# Refining a minibinder against a nucleotidyltransferase family protein

The starting design was a helical minibinder of 73 residues, which sat with its first and third helices against a nucleotidyltransferase family protein from Pseudobdellovibrionaceae.

Target sequence: MKISKEMSRKQFAAAVVQQLEKHSISCVLVGGACVSIYTDEKHASKDLDFISPSSQENIEKALAEIGFERKGRYFNHPDSELYVEFPTGPVAIGNRIPVKPEGELKVQKTTIQMLSPTQSVMDRLSAWFHWNDRRSLIHALWICEKQPVSIDKIRRWAANENSEEKFGQFLEQYKKLSKK

Starting binder sequence: MSKELKKRIKAAEKKTMDVYEALNNNDEISMPKAIEILADTLAEYVKAGAPDEVLKKFAIKMAGFLHYKFYGR

This is the structural model for those sequences.
């Protein structure tokens, strides 16, 4: 796929994944881009975060072949307002507990490995639990509006995070969604 | 750990949660100021002789916060 300004977030992510796969580089989409995808762009940001075991140098070489330029931690393309980052792994919920990503997105013949809706909710709730970030709580609720999620998995995880009180606040608002 | 140290730790934990609240939800302090307060709190734990587990827990949470702010958009 050729990078263009007309690309959706999904198409842009697929072009990146396709190029990295061409070089035998695996990656997993995490963070706010998963929220954007699961909420049909209700959350919108310009960065896409991928976790990859490959070196920054190998990723840079692969992406340069399709016109990306590295500027510090960011990879930019002149024909897109979106950009990519490769934060240090592993794939984890809230940057703490390593997990196997359970989500996939197919764009034509490309499959993007990513957090599942349930995992994305947990990732957003981690910031609500630990740093009082109400914006992240809202993002978690937006995912729940559009995606089936496992509340039982989230509850058990919240208990392991010693965050049952803040989980209760999330659950209260979640139940209001089902009343709409 | 003494009762006095426990009270100081609990007060410091509340202070750090108030910093997160002010920064994330109210725009009441800047990111550099929040970092300064968090770093000062860690230094006070060290000065007060806080147990290793208290120091590690605070440091891990602070590092996670910084990672979240720079990469969790």
């Amino acid at each position: 796929m050729k990078i263009s300004k007309e690309m959706s977030r999904k198409q842009f992510a697929a072009a990146v994944v396709q190029q990295l796969e061409k070089h035998s580089i695996s990656c997993v989409l995490v963070g706010g881009a998963c929220v954007s995808i699961y909420t049909d762009e209700k959350h919108a940001s310009k960065d896409l975060d991928f976790i990859s075991p490959s070196s920054q140098e190998n990723i840079e070489k692969a992406l340069a072949e399709i016109g990306f330029e590295r500027k510090g931690r960011y990879f930019n393309h002149p024909d897109s307002e979106l950009y990519v980052e490769f934060p240090t792994g592993p794939v984890a919920i809230g940057n703490r507990i390593p997990v196997k990503p359970e989500g996939e997105l197919k764009v034509q013949k490309t499959t993007i490995q990513m957090l599942s809706p349930t995992q994305s909710v947990m990732d957003r709730l981690s910031a609500w639990f630990h740093w009082n970030d109400r914006r992240s709580l809202i993002h978690a609720l937006w995912i729940c509006e559009k995606q089936p999620v496992s509340i039982d998995k989230i509850r058990r995880w919240a208990a392991n995070e010693n965050s049952e009180e803040k989980f209760g606040q999330f659950l209260e608002q979640y139940k209001k969604l089902s009343k709409k | 750990m003494s009762k006095e140290l426990k009270k100081r730790i609990k007060a410091a934990e509340k202070k750090t949660m108030d910093v997160y609240e002010a920064l994330n939800n109210n725009d009441e302090i800047s990111m550099p100021k929040a970092i300064e307060i968090l770093a000062d709190t860690l230094a006070e734990y060290v000065k007060a002789g806080a147990p290793d587990e208290v120091l590690k827990k605070f440091a891990i949470k602070m590092a996670g916060f910084l990672h979240y702010k720079f990469y969790g958009r």

The binder's Tyr20, Lys61, Phe65 and Tyr68 gathered around target Trp131, while its Asn24 hydrogen-bonded to that residue's backbone and its Glu21 formed a salt bridge with target Arg134. Near the end of the chain, binder Tyr71 rested against target Arg73 and Pro87. The binder also had an Arg73 of its own, its last residue.

All structures and outcomes described here were computed, not measured. Each step tested one replacement in the binder against the current lead, the best design up to that point.

## Step 1: Tyrosine 20 to phenylalanine

Replacing tyrosine 20 with phenylalanine improved the modelled interface, and the variant became the current lead. Either ring, projecting from the first helix, lay against target Trp131, so removing the hydroxyl may have suited a largely nonpolar contact. Elsewhere, binder Arg73 gained contact with target Gly31 and a salt bridge to Asp49, while contacts with target Pro87 and Arg124 were lost.

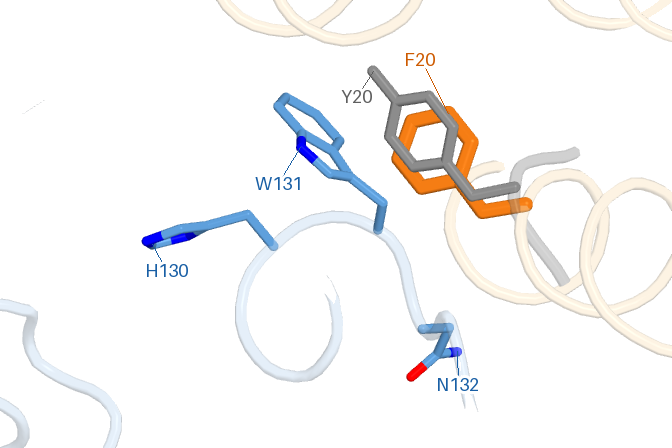
Tyrosine 20 to phenylalanine, with the old side chain in gray, the new one in orange, and target His130, Trp131 and Asn132 in blue. Throughout, dashed lines are the polar contacts of just the one model drawn; the text counts only contacts that most of the models share.

## Step 2: Methionine 17 to valine

The modelled interface deteriorated sharply when methionine 17 became valine, and the replacement was dropped. Methionine had reached from the first helix to lie against target Asn132, with a backbone hydrogen bond as well. Valine only grazed that residue, probably because its short, branched side chain could not span the gap.

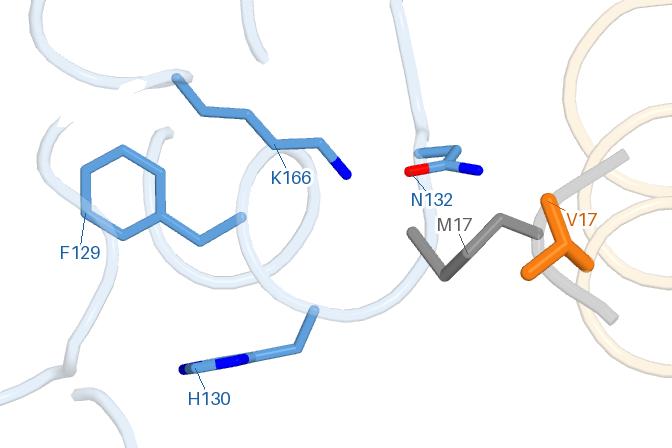
Methionine 17 to valine, beside target Phe129, His130, Asn132 and Lys166.

## Step 3: Asparagine 25 to aspartate

Changing asparagine 25 to aspartate made little difference, so the current lead stood. In the first helix, asparagine had hydrogen-bonded to the backbone of target Asn132 and Arg134. Aspartate, which lacks the amide donor, merely brushed target Arg135, suggesting that those bonds contributed little.

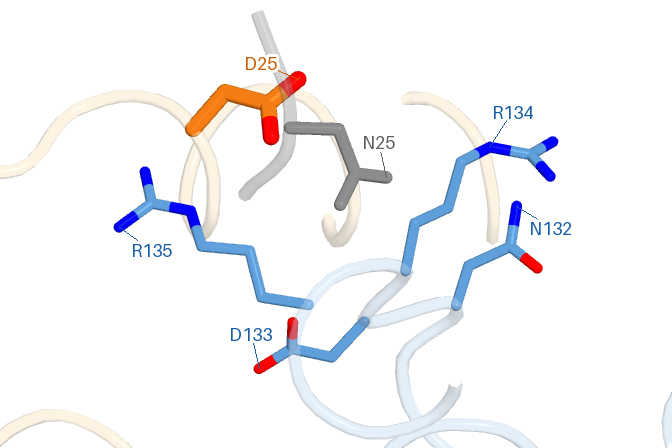
Asparagine 25 to aspartate, with target Asn132 through Arg135.

## Step 4: Phenylalanine 58 to glutamine

With phenylalanine 58 changed to glutamine, the modelled interface improved, and the replacement joined Phe20 in the current lead. Neither residue at this third-helix position made a lasting contact with the target. Binder Lys61 regained a contact with target His130 seen in the starting design, while binder Arg73 left target Gly31 and Asp49. The effect may have been indirect, but the contacts do not establish its cause.

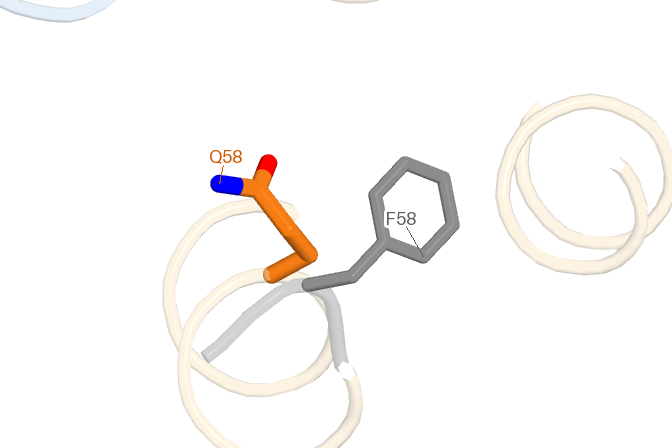
Phenylalanine 58 to glutamine, with no target residue near enough to be drawn.

## Step 5: Phenylalanine 65 to serine

Serine in place of phenylalanine 65 made the modelled interface deteriorate and was not kept. It still touched target Trp131 from the third helix, but a small polar side chain presumably covered the indole less effectively than an aromatic ring.

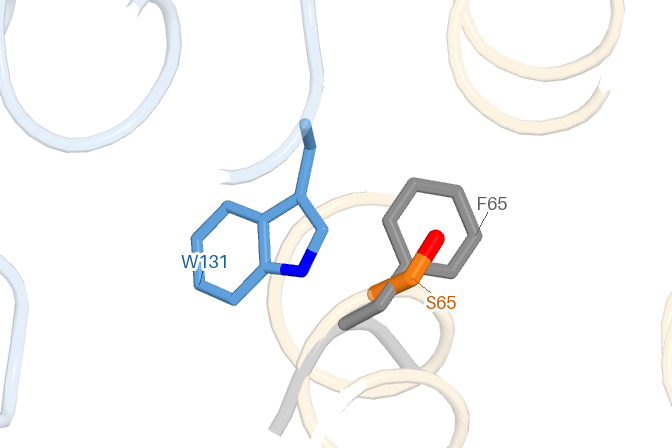
Phenylalanine 65 to serine, next to target Trp131.

## Step 6: Phenylalanine 20 to glutamine

A large deterioration of the modelled interface followed the change of phenylalanine 20 to glutamine, so phenylalanine stayed. Glutamine scarcely reached target Trp131 and Asn132. Binder Met17 and Lys61 also lost contact with target His130, and Lys61 lost its backbone hydrogen bond to Trp131. A ring here, whether tyrosine or phenylalanine, seemed to help seat the surrounding residues.

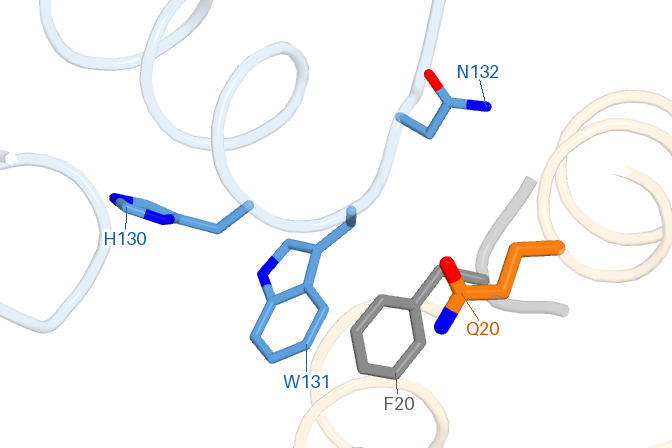
Phenylalanine 20 to glutamine, with target His130, Trp131 and Asn132.

## Step 7: Methionine 17 to threonine

When methionine 17 became threonine, the modelled interface deteriorated greatly, and the variant was set aside. Threonine still touched target Asn132 but lost the backbone hydrogen bond and the contact with target His130. A new hydrogen bond from binder Glu21 to Asn132 did not compensate. Threonine and valine are both short and branched, which pointed to a need for methionine's reach and flexibility.

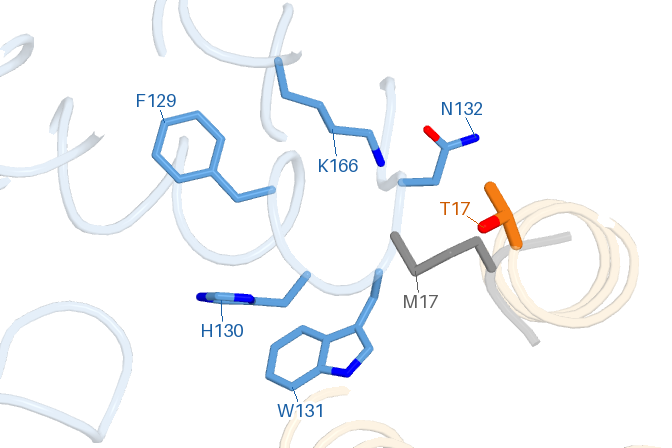
Methionine 17 to threonine, near target Phe129 through Asn132 and Lys166.

## Step 8: Lysine 61 to leucine

The modelled interface held steady on changing lysine 61 to leucine, and lysine was retained. Leucine preserved both the contact with target His130 and the backbone hydrogen bond to Trp131. This third-helix position apparently relied on its aliphatic portion and main chain more than on charge.

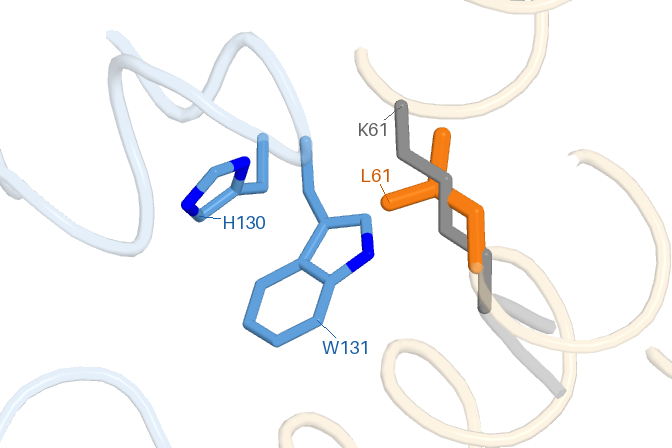
Lysine 61 to leucine, beside target His130 and Trp131.

## Step 9: Phenylalanine 65 to glutamate

Changing phenylalanine 65 to glutamate caused a severe deterioration of the modelled interface and was rejected. The binder adopted a different pose, with glutamate forming a salt bridge to target Arg135 instead of lying against Trp131. The new ion pair seemed a poor exchange for aromatic packing.

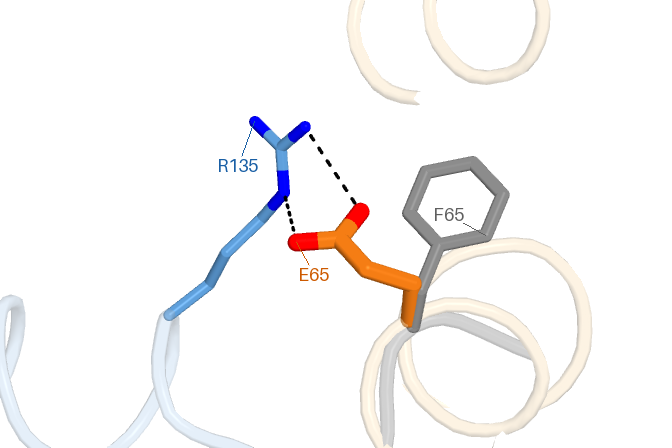
Phenylalanine 65 to glutamate near target Arg135, with the old binder superimposed on the new pose.

## Step 10: Aspartate 27 to serine

Replacing aspartate 27 with serine left the modelled interface much as it was, and the current lead stood. This loop aspartate had formed a salt bridge with target Arg135, whereas serine found no regular partner. Salt bridges often add little when water competes for the charges, as may have happened here.

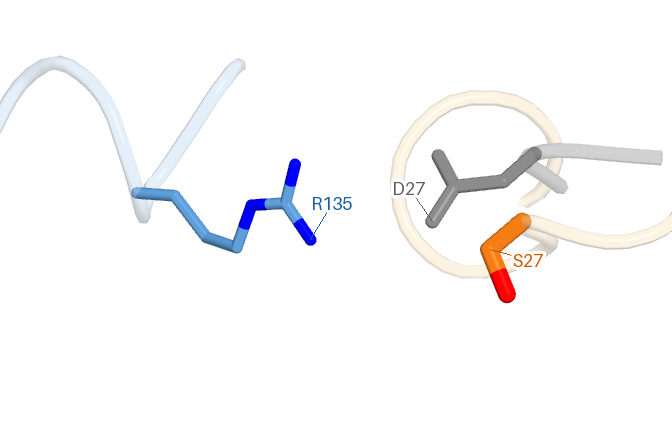
Aspartate 27 to serine, with target Arg135.

## Step 11: Tyrosine 68 to asparagine

Tyrosine 68 to asparagine was a roughly neutral replacement and was not carried forward. From the third helix, tyrosine had touched target Ala127, Trp131 and Asp133 and hydrogen-bonded to Asp133 and Ser136. Asparagine kept only the Trp131 contact. A new salt bridge from binder Arg73 to target Asp123 may have offset the losses, although that arginine also approached the like charge of target Arg124.

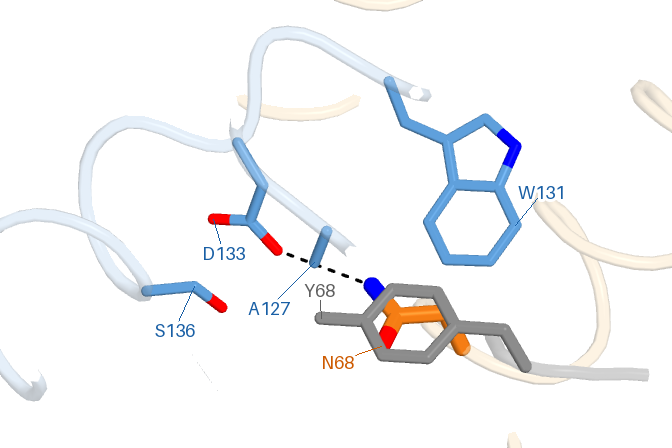
Tyrosine 68 to asparagine, among target Ala127, Trp131, Asp133 and Ser136.

## Step 12: Tyrosine 68 to histidine

The modelled interface improved when tyrosine 68 became histidine, which entered the current lead. Histidine lay against target Ala127 and Trp131 and kept a hydrogen bond to Asp133, though not to Ser136. The backbone of binder Arg73 also gained a hydrogen bond to target Arg124. A compact polar ring may have fitted this partly nonpolar, partly acidic site more comfortably.

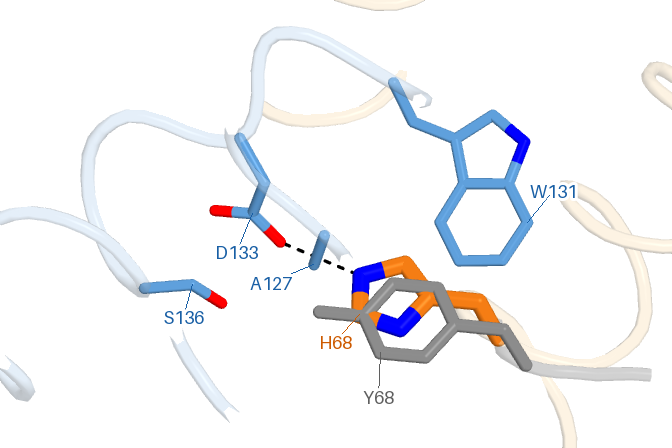
Tyrosine 68 to histidine, among target Ala127, Trp131, Asp133 and Ser136.

## Step 13: Phenylalanine 70 to tryptophan

With phenylalanine 70 changed to tryptophan, the modelled interface deteriorated markedly, and the variant was discarded. Phenylalanine had only skimmed target Arg73, whereas tryptophan pressed against it and added a backbone hydrogen bond. However, binder Met17 lost its contact with target His130 and its bond to Asn132, and binder Arg73 lost its bond to target Arg124. Extra bulk on the third helix may have unsettled more valuable contacts elsewhere.

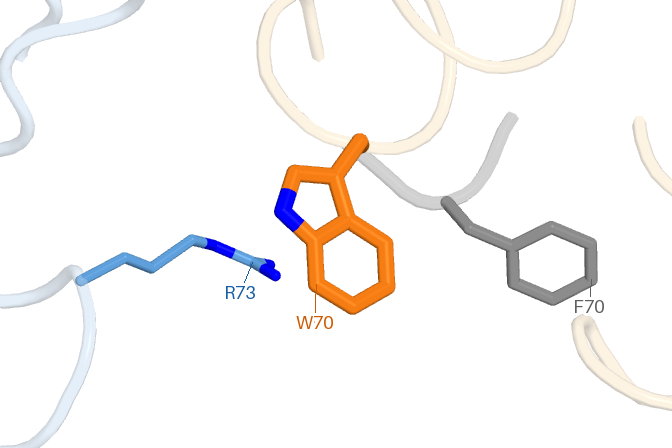
Phenylalanine 70 to tryptophan, beside target Arg73.

## Step 14: Tyrosine 71 to phenylalanine

Little changed when tyrosine 71 became phenylalanine, so tyrosine remained. Both rings rested on target Arg73, suggesting that the hydroxyl was dispensable.

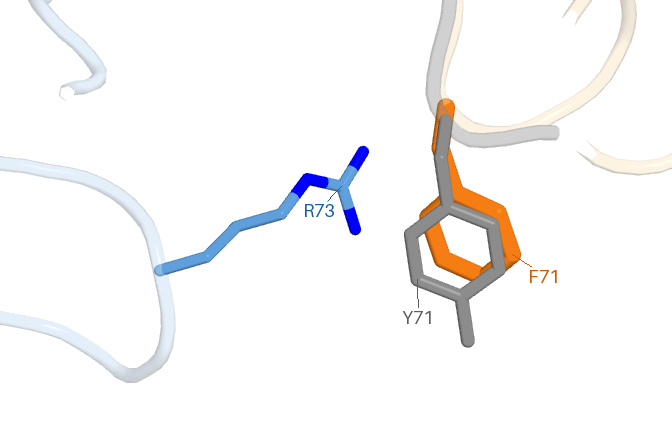
Tyrosine 71 to phenylalanine, next to target Arg73.

## Step 15: Asparagine 25 to valine

Valine in place of asparagine 25 left the modelled interface essentially unchanged and was not adopted. In the current lead, asparagine made only glancing contact with target Arg135, and valine did the same. As with aspartate, the position appeared tolerant.

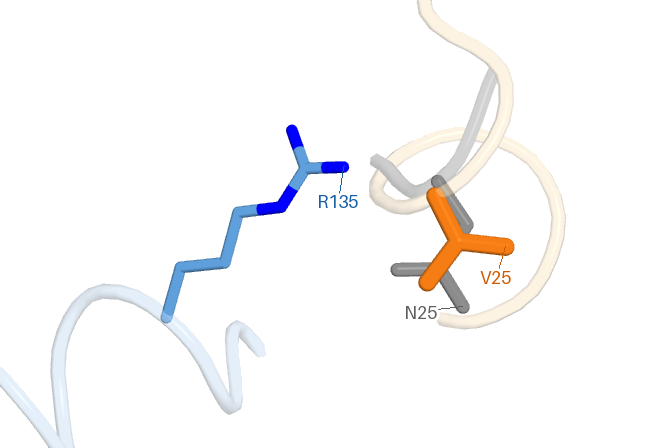
Asparagine 25 to valine, near target Arg135.

## Step 16: Lysine 61 to phenylalanine

On changing lysine 61 to phenylalanine, the modelled interface deteriorated steeply, and lysine stayed. The backbone hydrogen bond to target Trp131 survived, but the contact with His130 disappeared. Since leucine had been tolerated, the rigid ring was a likelier cause than the loss of charge.

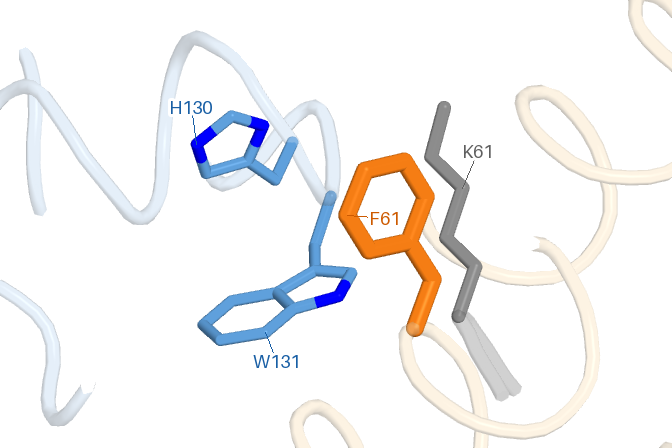
Lysine 61 to phenylalanine, with target His130 and Trp131.

## Step 17: Histidine 68 to tryptophan

The modelled interface stayed about level when histidine 68 became tryptophan, so histidine was kept. Tryptophan preserved the contacts with target Ala127 and Trp131 and the hydrogen bond to Asp133, and also reached Arg124. Its broader footprint brought no evident advantage.

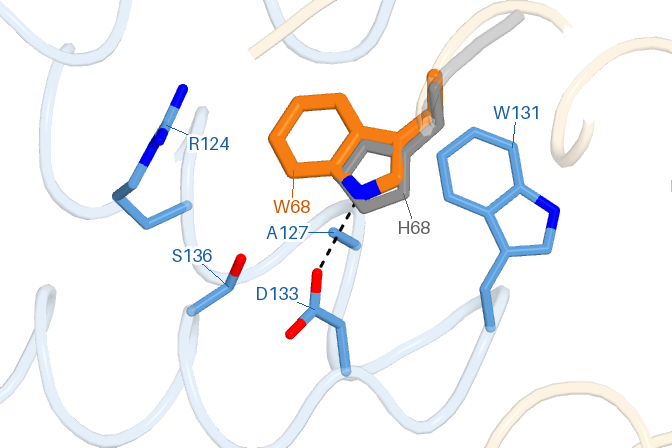
Histidine 68 to tryptophan, among target Arg124, Ala127, Trp131, Asp133 and Ser136.

## The final design

The best design emerged at step 12 and combined tyrosine 20 to phenylalanine, phenylalanine 58 to glutamine and tyrosine 68 to histidine. Its modelled interface was greatly improved over the start and was predicted with confidence.

Final binder sequence: MSKELKKRIKAAEKKTMDVFEALNNNDEISMPKAIEILADTLAEYVKAGAPDEVLKKQAIKMAGFLHHKFYGR

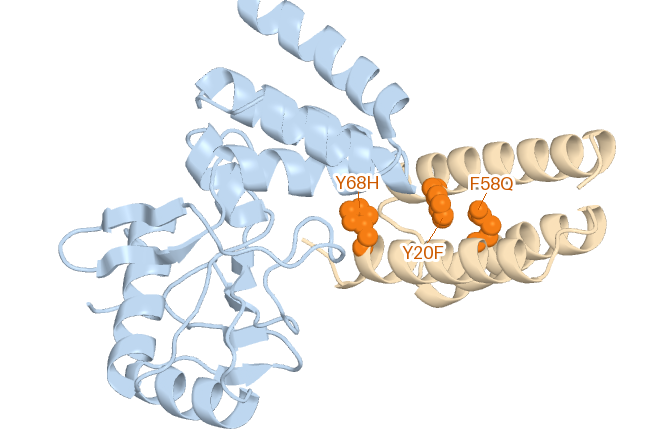
The whole final complex, with the target in pale blue, the binder in pale orange and the side chains that differ from the start as orange spheres.

## What this target wants from a binder

The predictions favor a binder that closely surrounds target Trp131 and its neighbors His130 and Asn132. On the binder, that means phenylalanine at positions 20 and 65, a long, flexible methionine at 17, and an aliphatic chain such as lysine or leucine at 61. Histidine did best at 68, where it touched target Trp131 and hydrogen-bonded to Asp133. Glutamine was preferred to phenylalanine at 58, away from direct contact.

Binder Glu21 and Asn24 supplied polar contacts in both the starting and final designs but were never varied, while positions 25, 27 and 71 tolerated the replacements tried. The predictions argue against short, branched residues at 17, polar non-aromatic residues at 20 or 65, phenylalanine at 61 and tryptophan at 70. They favor preserving the packing around target Trp131 over adding contacts at its expense.